Nanobody design against a Bacteroides DUF4248 domain-containing protein

The surface covered by the starting nanobody was a largely helical patch of a DUF4248 domain-containing protein from Bacteroides, with aromatic and aliphatic side chains bordered by polar residues and loops near both chain ends. The structures and outcomes below were model predictions, and experiments might show different effects on binding.

Target sequence: MKEEKSTFTVRSYTKSELAHLYNPQLTLKNATQVLRRWILHNSELYAGLVHLGYQDRNRIFTPRQVQEIINYLGEP

Starting nanobody (VHH) sequence: QVQLVESGGGLVRPGGSLRLSCAASGSISRFNMVGWYRQAPGKQRELVARIFSGGFTDYADSVKGRFTISRDNAKNAVYLQMNSLKPEDTAVYYCNARGGYSTGGDYWGQGTQVTVSS

Co-folded model of the target and the binder:
């Protein structure tokens, strides 16, 4: 018998989806703003994301961008 | 359920230092964020410093360069080294541990008073 676990998988996520995993108690809008602030306040992470093709207007993080985020913030 | 207990607060002169400790009754490594908030009388509680499970540290602008957060997962403890203390740092300091979707939970200590005055 297999139990379902709350485990994080590196894959593409929308910004709001990933943000809500980090802050499930917030609305999607507020969680997204918080995650954006964390990224912008971590210049190394931001630079790494830009190197991986990140633009502030993008709605989706690629799997490589997600991996970069968790390298600094940890899994949600 | 995790309990958090702060210690190390007290009265100190401007320019002095204090080290706050937060002891956890369980593993703190499972939380996405652990850190310190403070609240002065008549003000809203504000972030002071936090450390993410991935290692990123985030500080309020008002304490950058003066305060250092650290953690010791083996001791289930979080620390705040406060240097160059100013009267405006006077507040009750609270330890906080918060999980994401995997762990969950949002736990607070009872607070420890820090008073910076001549």
């Amino acid at each position: 018998m297999k139990e379902e676990k709350s485990t994080f998988t590196v894959r593409s996520y929308t910004k709001s989806e990933l943000a809500h995993l980090y802050n499930p108690q917030l609305t999607l809008k507020n969680a997204t703003q918080v995650l954006r602030r964390w990224i912008l306040h971590n210049s190394e992470l931001y630079a790494g994301l830009v190197h991986l093709g990140y633009q502030d207007r993008n709605r989706i993080f690629t799997p490589r961008q997600v991996q970069e985020i968790i390298n600094y913030l940890g899994e949600p | 359920q995790v309990q958090l207990v702060e210690s190390g607060g007290g009265l100190v002169r401007p320019g002095g230092s204090l080290r706050l400790s937060c002891a956890a009754s369980g593993s703190i490594s499972r939380f996405n964020m652990v850190g310190w908030y403070r609240q002065a009388p008549g003000k809203q509680r504000e972030l002071v410093a936090r450390i993410f499970s991935g290692g990123f540290t985030d500080y309020a602008d008002s304490v950058k360069g003066r305060f250092t957060i650290s953690r010791d997962n083996a001791k289930n403890a979080v620390y705040l080294q406060m240097n160059s203390l100013k009267p405006e740092d006077t507040a009750v300091y609270y330890c906080n541990a918060r999980g994401g979707y995997s762990t969950g939970g949002d736990y607070w200590g009872q607070g420890t008073q820090v008073t910076v005055s001549s």

Numbering was sequential along each chain, with no antibody numbering scheme. Each trial was made on, and compared with, the best design so far, called the template. At the start, the binder's CDR2 lay against the target's Arg37, Trp38 and Leu73, while CDR1 and CDR3 reached the target's Tyr22 and its neighbours and the C-terminal tail.

Trial 1 put isoleucine in place of Phe52 and glutamate in place of Gly54, both in CDR2, and was predicted to impair binding. The binder's Phe52 had rested on the target's Trp38 and Leu73, while Gly54 only grazed the target. In a different pose, Ile52 met Val34 and Trp38, and Glu54 formed a salt bridge with Arg37 and a hydrogen bond to Trp38. These new contacts apparently did not make up for the original fit.

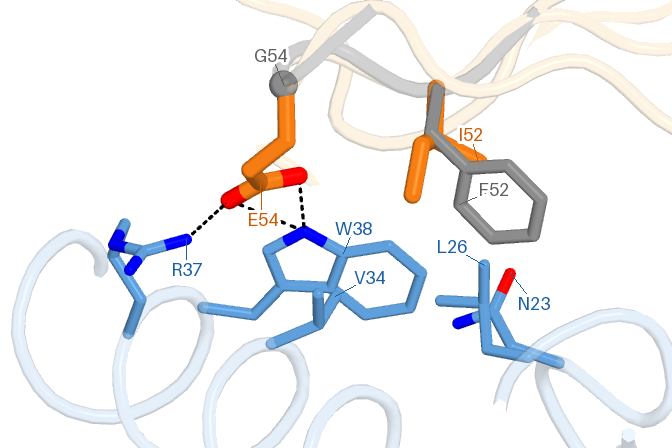
Isoleucine in place of Phe52 and glutamate in place of Gly54 near target Val34, Arg37 and Trp38, with the old binder laid onto the new pose, old side chains gray, new ones orange and target residues blue. These views use one predicted model apiece and draw its polar contacts as dashes; the text follows the consensus of the predictions, so the two can differ.

In trial 2, arginine in place of Phe56 with asparagine in place of Asp58 was predicted to be very harmful. No reliable pose emerged. The binder's Phe56 had lain against the target's His41, Asn42, Tyr72 and Leu73, and Asp58 had paired with Arg37. Losing the ring, the negative charge or both could have been responsible.

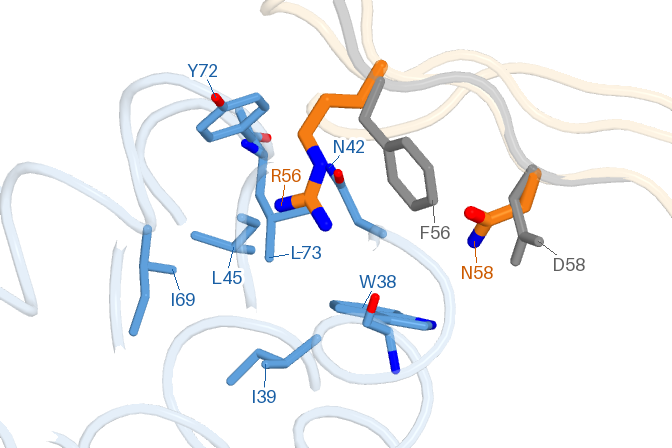
Arginine in place of Phe56 and asparagine in place of Asp58, laid onto the template's pose near target Trp38, Asn42, Tyr72 and Leu73.

Trial 3, methionine in place of Phe52 alone, was predicted to impair binding severely. The model could no longer place the binder with confidence. Methionine is hydrophobic but flexible, which suggested that the target's Trp38 and Leu73 needed the flat, rigid face of a ring.

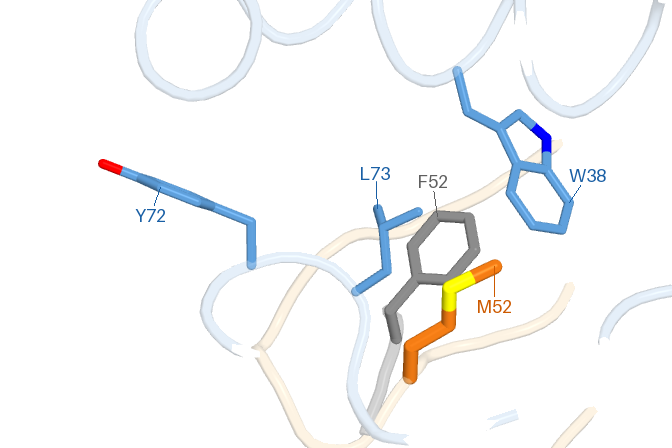
Methionine in place of Phe52, with target Trp38, Tyr72 and Leu73.

Trial 4 combined arginine in place of Asn32, in CDR1, with tyrosine in place of Arg98, in CDR3, and was predicted to be very harmful. The binder's Asn32 had touched the target's Tyr22 and hydrogen-bonded to the backbone of Leu73 and Glu75, and Arg98 had bonded to Asn23. The new side chains may have been unable to reproduce these bonds, but the pose was too uncertain to tell.

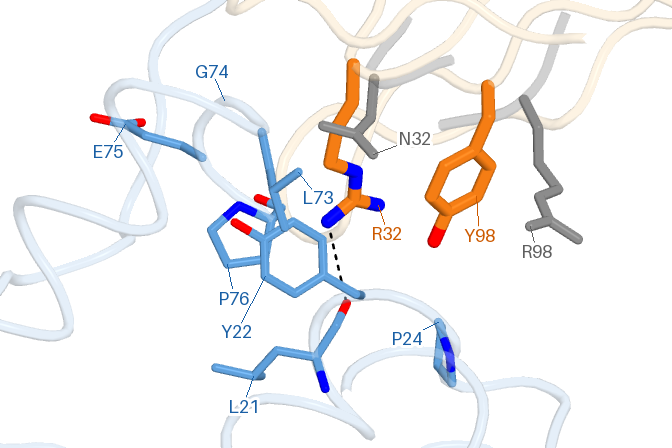
Arginine in place of Asn32 and tyrosine in place of Arg98, with target Tyr22, Leu73, Gly74 and Glu75.

For trial 5, arginine in place of Phe52 and alanine in place of Phe56 were predicted to impair binding greatly. No dependable complex was found. The pair removed both CDR2 rings, bringing a charge to the position that had faced the target's Trp38 and Leu73 and leaving only a methyl group to cover His41 and Tyr72.

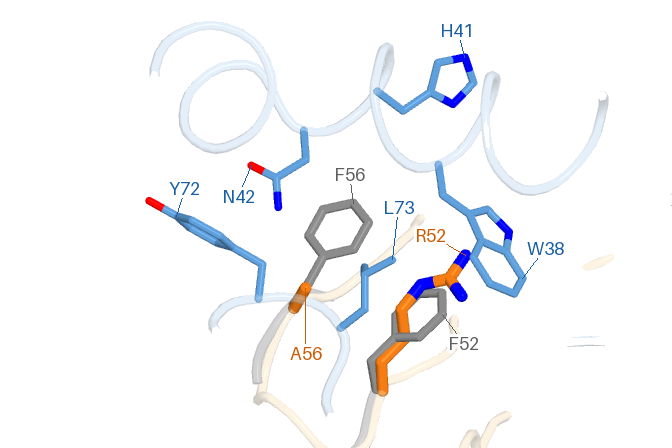
Arginine in place of Phe52 and alanine in place of Phe56, laid onto the template's pose near target Trp38, His41, Tyr72 and Leu73.

Tryptophan in place of Arg50 and histidine in place of Phe56, both in CDR2, made up trial 6 and were predicted to be very harmful. The binder's Arg50 had leaned on the target's Trp38, close to the like charge of Arg37. That repulsion was removed, yet the binder found no settled position. Tryptophan may have been too bulky, or histidine too polar a substitute for the phenyl ring.

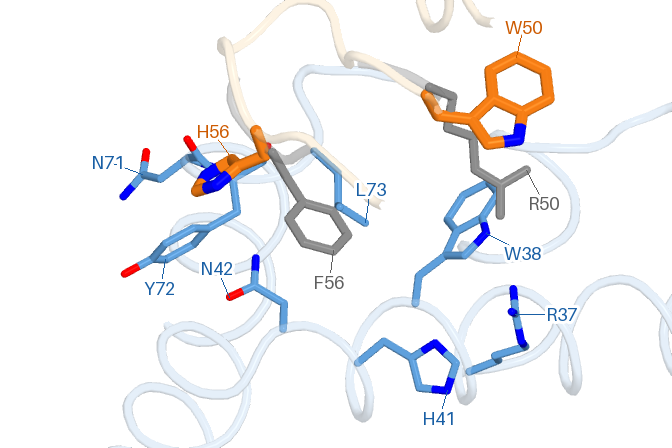
Tryptophan in place of Arg50 and histidine in place of Phe56, laid onto the template's pose near target Arg37, Trp38 and His41.

In trial 7, methionine in place of Phe52 with asparagine in place of Phe56 was predicted to impair binding severely. The pose was again unreliable. Methionine alone had already had this effect, so the cost of a small amide facing the target's His41 and Tyr72 could not be judged.

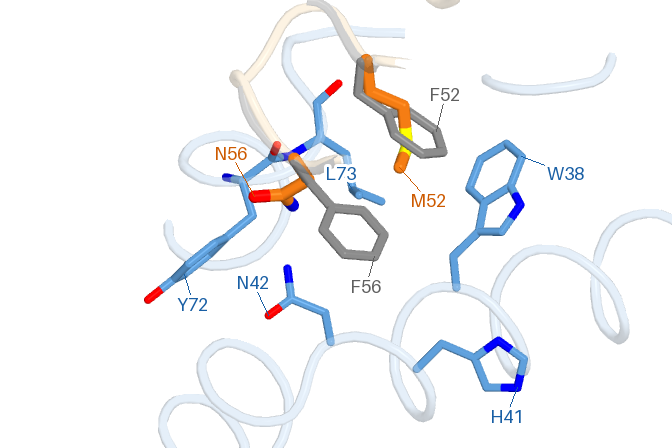
Methionine in place of Phe52 and asparagine in place of Phe56, laid onto the template's pose near target Trp38, His41, Tyr72 and Leu73.

Trial 8 put serine in place of Arg50 and was predicted to improve binding. Serine hydrogen-bonded to the target's Trp38, and the pose shifted so that the binder's framework joined in: Tyr37 bonded to the target's Asn23 and touched Leu26, and Leu47 met Val34. The binder's Asn32 lost its contacts with Tyr22 and the Leu73 backbone, and Phe56 lost a backbone bond to Tyr72. The small side chain probably let the framework approach, while also relieving repulsion from the target's Arg37. This design became the template.

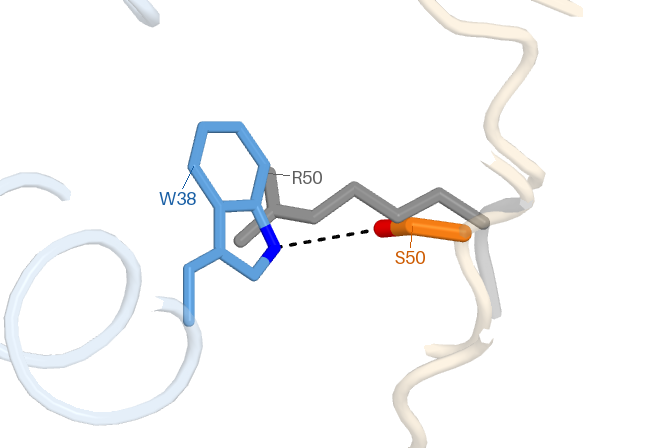
Serine in place of Arg50 beside target Trp38, with the old binder laid onto the new pose.

Valine in place of Phe56, in trial 9, was predicted to be very harmful. In the new template the binder's Phe56 spanned the target's Trp38, His41 and Asn42. Valine reached only His41 and the pose moved, suggesting that a short hydrophobic side chain could not cover this patch.

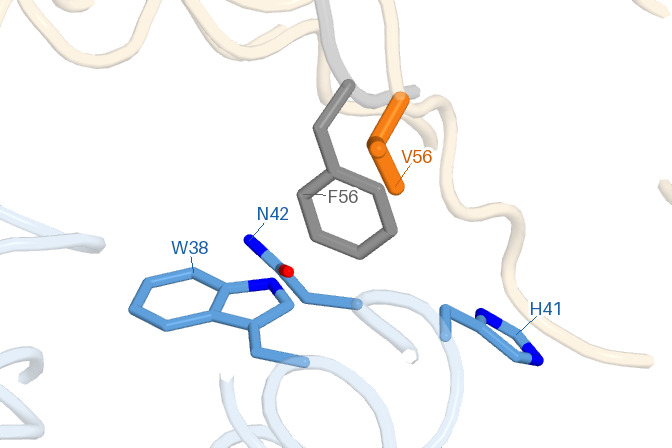
Valine in place of Phe56, with target Trp38, His41 and Asn42.

Trial 10 paired aspartate in place of Asn32 with histidine in place of Tyr101, in CDR3, and was predicted to be helpful. The binder's residue 32 rested on the target's Gly74 both before and after. Tyr101 had lain against the target's Glu75, whereas His101 hydrogen-bonded to the backbone of Lys5. Further along CDR3, Gly104 gained a bond to the target's Lys2, and Asp106 gained a backbone bond to Glu3 and contact with Lys5. This hold on the target's N-terminus plausibly explained the gain, though neither mutation was tested alone. Both were carried forward in the template.

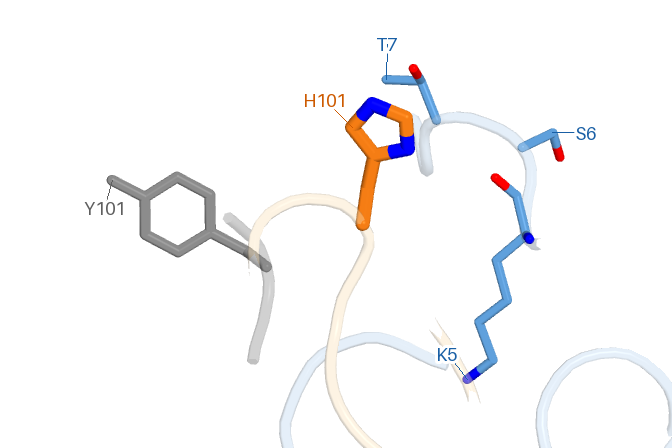
Histidine in place of Tyr101 near target Lys5, Ser6 and Thr7, with the old binder laid onto the new pose.

In trial 11, lysine in place of Asp32 and tyrosine in place of Asp106 were predicted to impair binding. The binder's Lys32 touched the target's Leu73 as well as Gly74. Tyr106 kept the backbone bond to Glu3 and reached Tyr22 and Pro24, but gave up aspartate's salt bridge with Lys5. The binder's Gly104 and Trp108 also lost contacts with Lys2 and Met1, so a looser hold on the N-terminus was a likely cause.

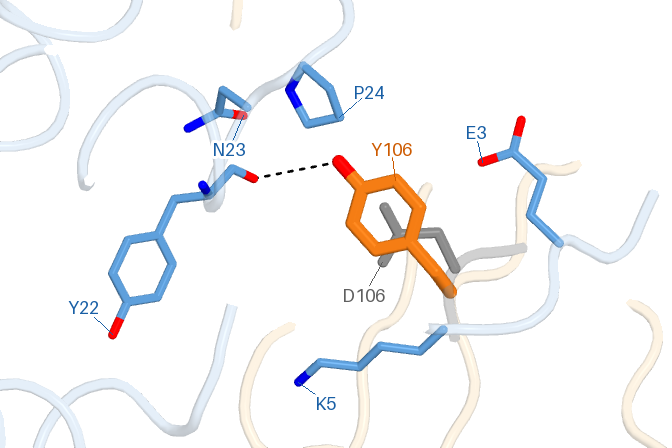
Tyrosine in place of Asp106, with target Glu3, Lys5, Tyr22 and Pro24.

Trial 12, alanine in place of Asp58 with leucine in place of Arg98, was predicted to be very harmful. The model gave no trustworthy pose. In the template, the binder's Asp58 touched the target's Trp38, formed a salt bridge with Arg37 and hydrogen-bonded to His41, and Arg98 lay against Tyr22. Alanine could make neither polar bond, and leucine lacked arginine's reach and charge.

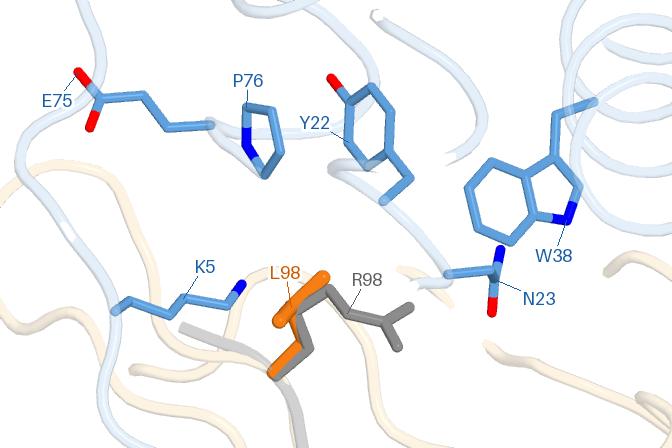
Leucine in place of Arg98, laid onto the template's pose near target Tyr22, Asn23 and Trp38.

Leucine in place of Phe52 and asparagine in place of Asp58 were predicted in trial 13 to impair binding greatly. The binder's position was left unresolved. Both mutations were conservative, but one removed the ring facing the target's Trp38 and Leu73 and the other the charge facing Arg37.

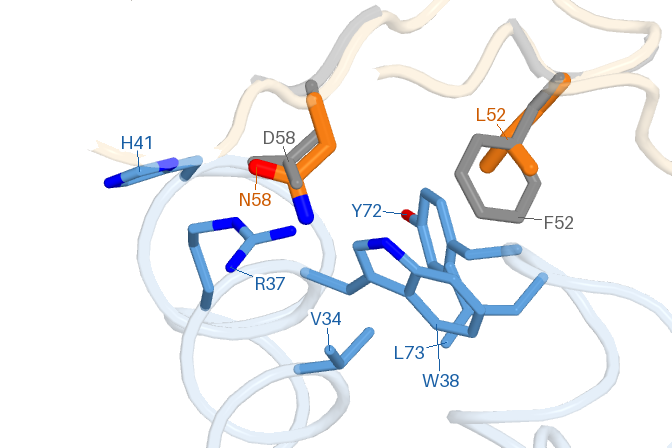
Leucine in place of Phe52 and asparagine in place of Asp58, laid onto the template's pose near target Arg37, Trp38, His41 and Leu73.

Trial 14 put leucine in place of Arg98 and aspartate in place of Gly105, and was predicted to be very harmful. No convincing pose resulted. The binder's Gly105 had only brushed the target's Glu3 and Lys5, so aspartate may have been repelled by Glu3 or strained the loop. Losing Arg98 from beside the target's Tyr22 was an equally possible cause.

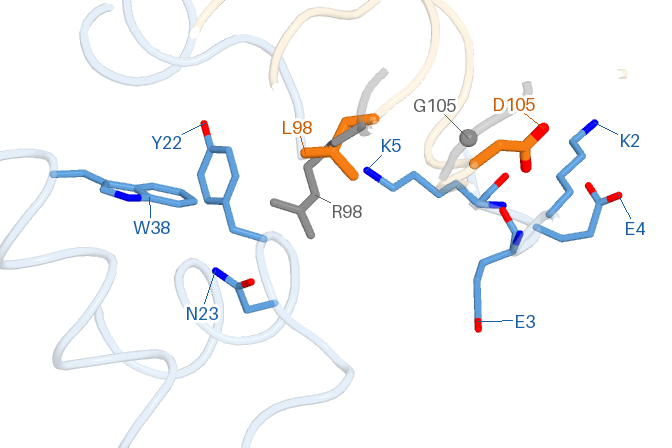
Leucine in place of Arg98 and aspartate in place of Gly105, laid onto the template's pose near target Glu3, Lys5 and Tyr22.

In trial 15, tyrosine in place of Asp58 was predicted to impair binding. The binder adopted another pose, with Tyr58 against the target's Leu21 and the bonds from this position to Arg37 and His41 gone. As a single mutation, it supported the inference that the short acidic side chain helped fix the binder's orientation.

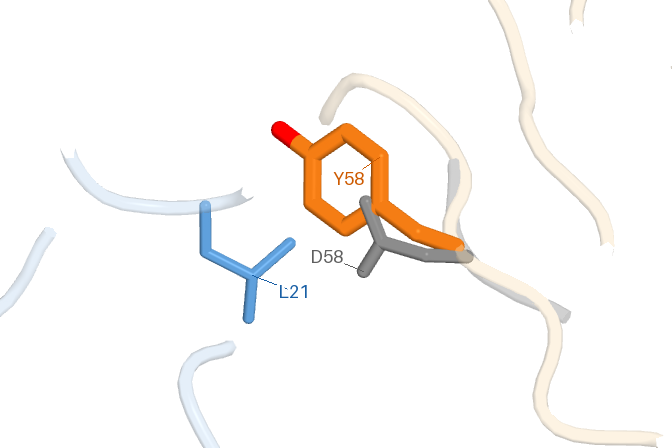
Tyrosine in place of Asp58 beside target Leu21, with the old binder laid onto the new pose.

Trial 16 combined glutamine in place of Phe52 with serine in place of Gly104 and was predicted to be harmful. Gln52 hydrogen-bonded to the target's Asn42 and Trp38 backbone and still touched Leu73, but no longer lay against Trp38. Ser104 made no consistent contact, whereas glycine had bonded to Lys2. Despite some gains nearby, the binder's Phe56, Tyr59 and Asp106 lost contacts with Trp38, Arg37 and Lys5, respectively. The new polar bonds seemed a poor exchange.

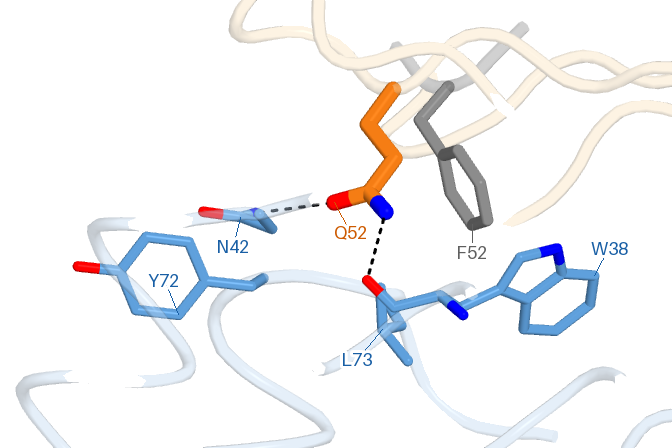
Glutamine in place of Phe52, with target Trp38, Asn42, Tyr72 and Leu73.

For trial 17, alanine in place of Asp58 and asparagine in place of Asp106 were predicted to impair binding severely. The complex could not be modelled reliably. The pair removed the binder's charged partners for both the target's Arg37 and Lys5, and their separate costs remained unknown.

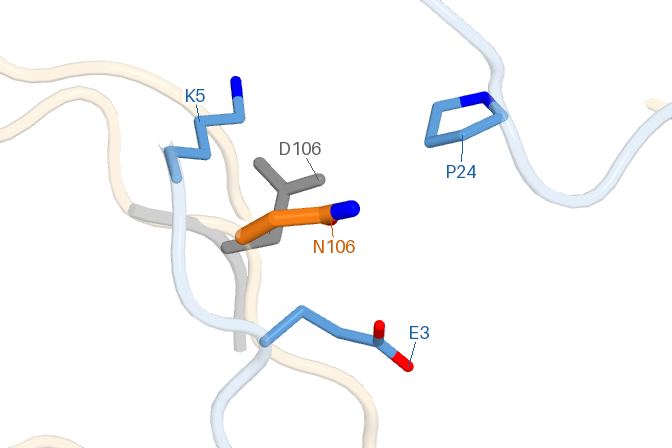
Asparagine in place of Asp106, laid onto the template's pose near target Glu3, Lys5 and Pro24.

Asparagine in place of Ser50, in trial 18, was predicted to be very harmful. The binder's serine was only just touching the target's Trp38 in this template, and asparagine pressed against it. Farther away, the binder's Gly104 lost its bond to Lys2, and Trp108 lost contact with Met1 and Glu3. Even modest extra bulk may have disturbed the fit, although the local contacts did not explain so large an effect.

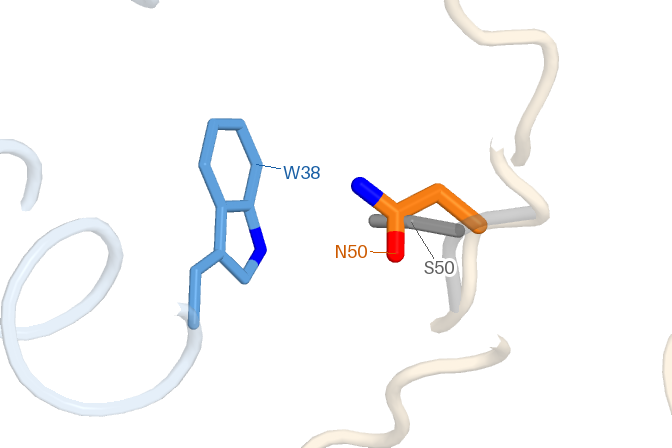
Asparagine in place of Ser50, with target Trp38.

Trial 19 put tyrosine in place of Phe56 and aspartate in place of Gly104, and was predicted to impair binding. Tyr56 kept contact with the target's Asn42 but lost Trp38 and His41, while Asp104 preserved the backbone bond to Lys2. Elsewhere, the binder gained contacts with Gln25, Trp38 and Asn23 and lost others with Tyr22 and Met1. The added hydroxyl may have displaced the ring, but the two mutations were not separated.

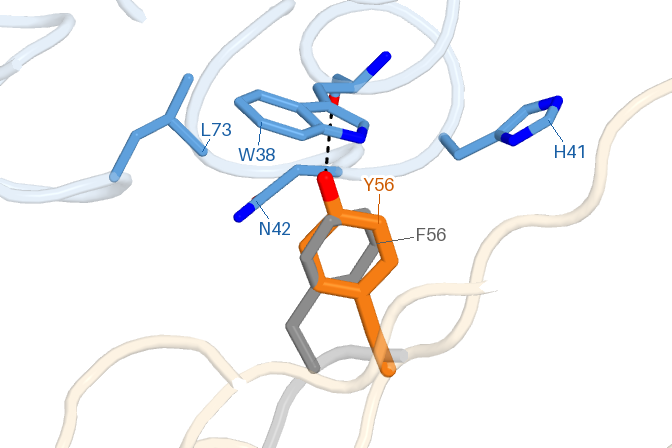
Tyrosine in place of Phe56, with target Trp38, His41, Asn42 and Leu73.

The best design overall came from trial 10, with aspartate in place of Asn32, serine in place of Arg50 and histidine in place of Tyr101. It was predicted to bind far better than the starting nanobody, and its interface was modelled with confidence.

Final sequence: QVQLVESGGGLVRPGGSLRLSCAASGSISRFDMVGWYRQAPGKQRELVASIFSGGFTDYADSVKGRFTISRDNAKNAVYLQMNSLKPEDTAVYYCNARGGHSTGGDYWGQGTQVTVSS

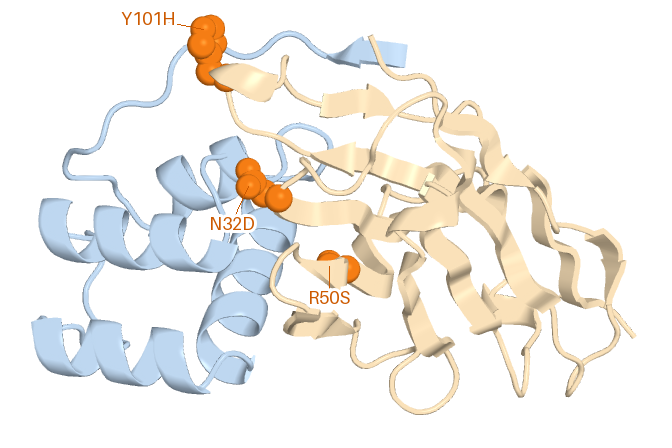
The whole final complex, with the target pale blue, the binder pale orange and the side chains that differ from the start as orange spheres.

The predictions favored a binder built around the target's Trp38. Phenylalanine at binder positions 52 and 56 covered that residue along with Leu73, His41 and Asn42, and aspartate at 58 paired with Arg37 and His41. Position 50 did best as a small serine, with framework Tyr37 and Leu47 meeting the target's Leu26 and Val34. In CDR3, the predictions favored His101, Gly104 and Asp106 along the target's N-terminus and Arg98 against Tyr22, with Asp32 of CDR1 beside Gly74, although these positions were only ever changed in pairs. The changes to avoid were replacing either CDR2 phenylalanine, enlarging residue 50, and removing the acids that faced the target's Arg37 and, less certainly, Lys5.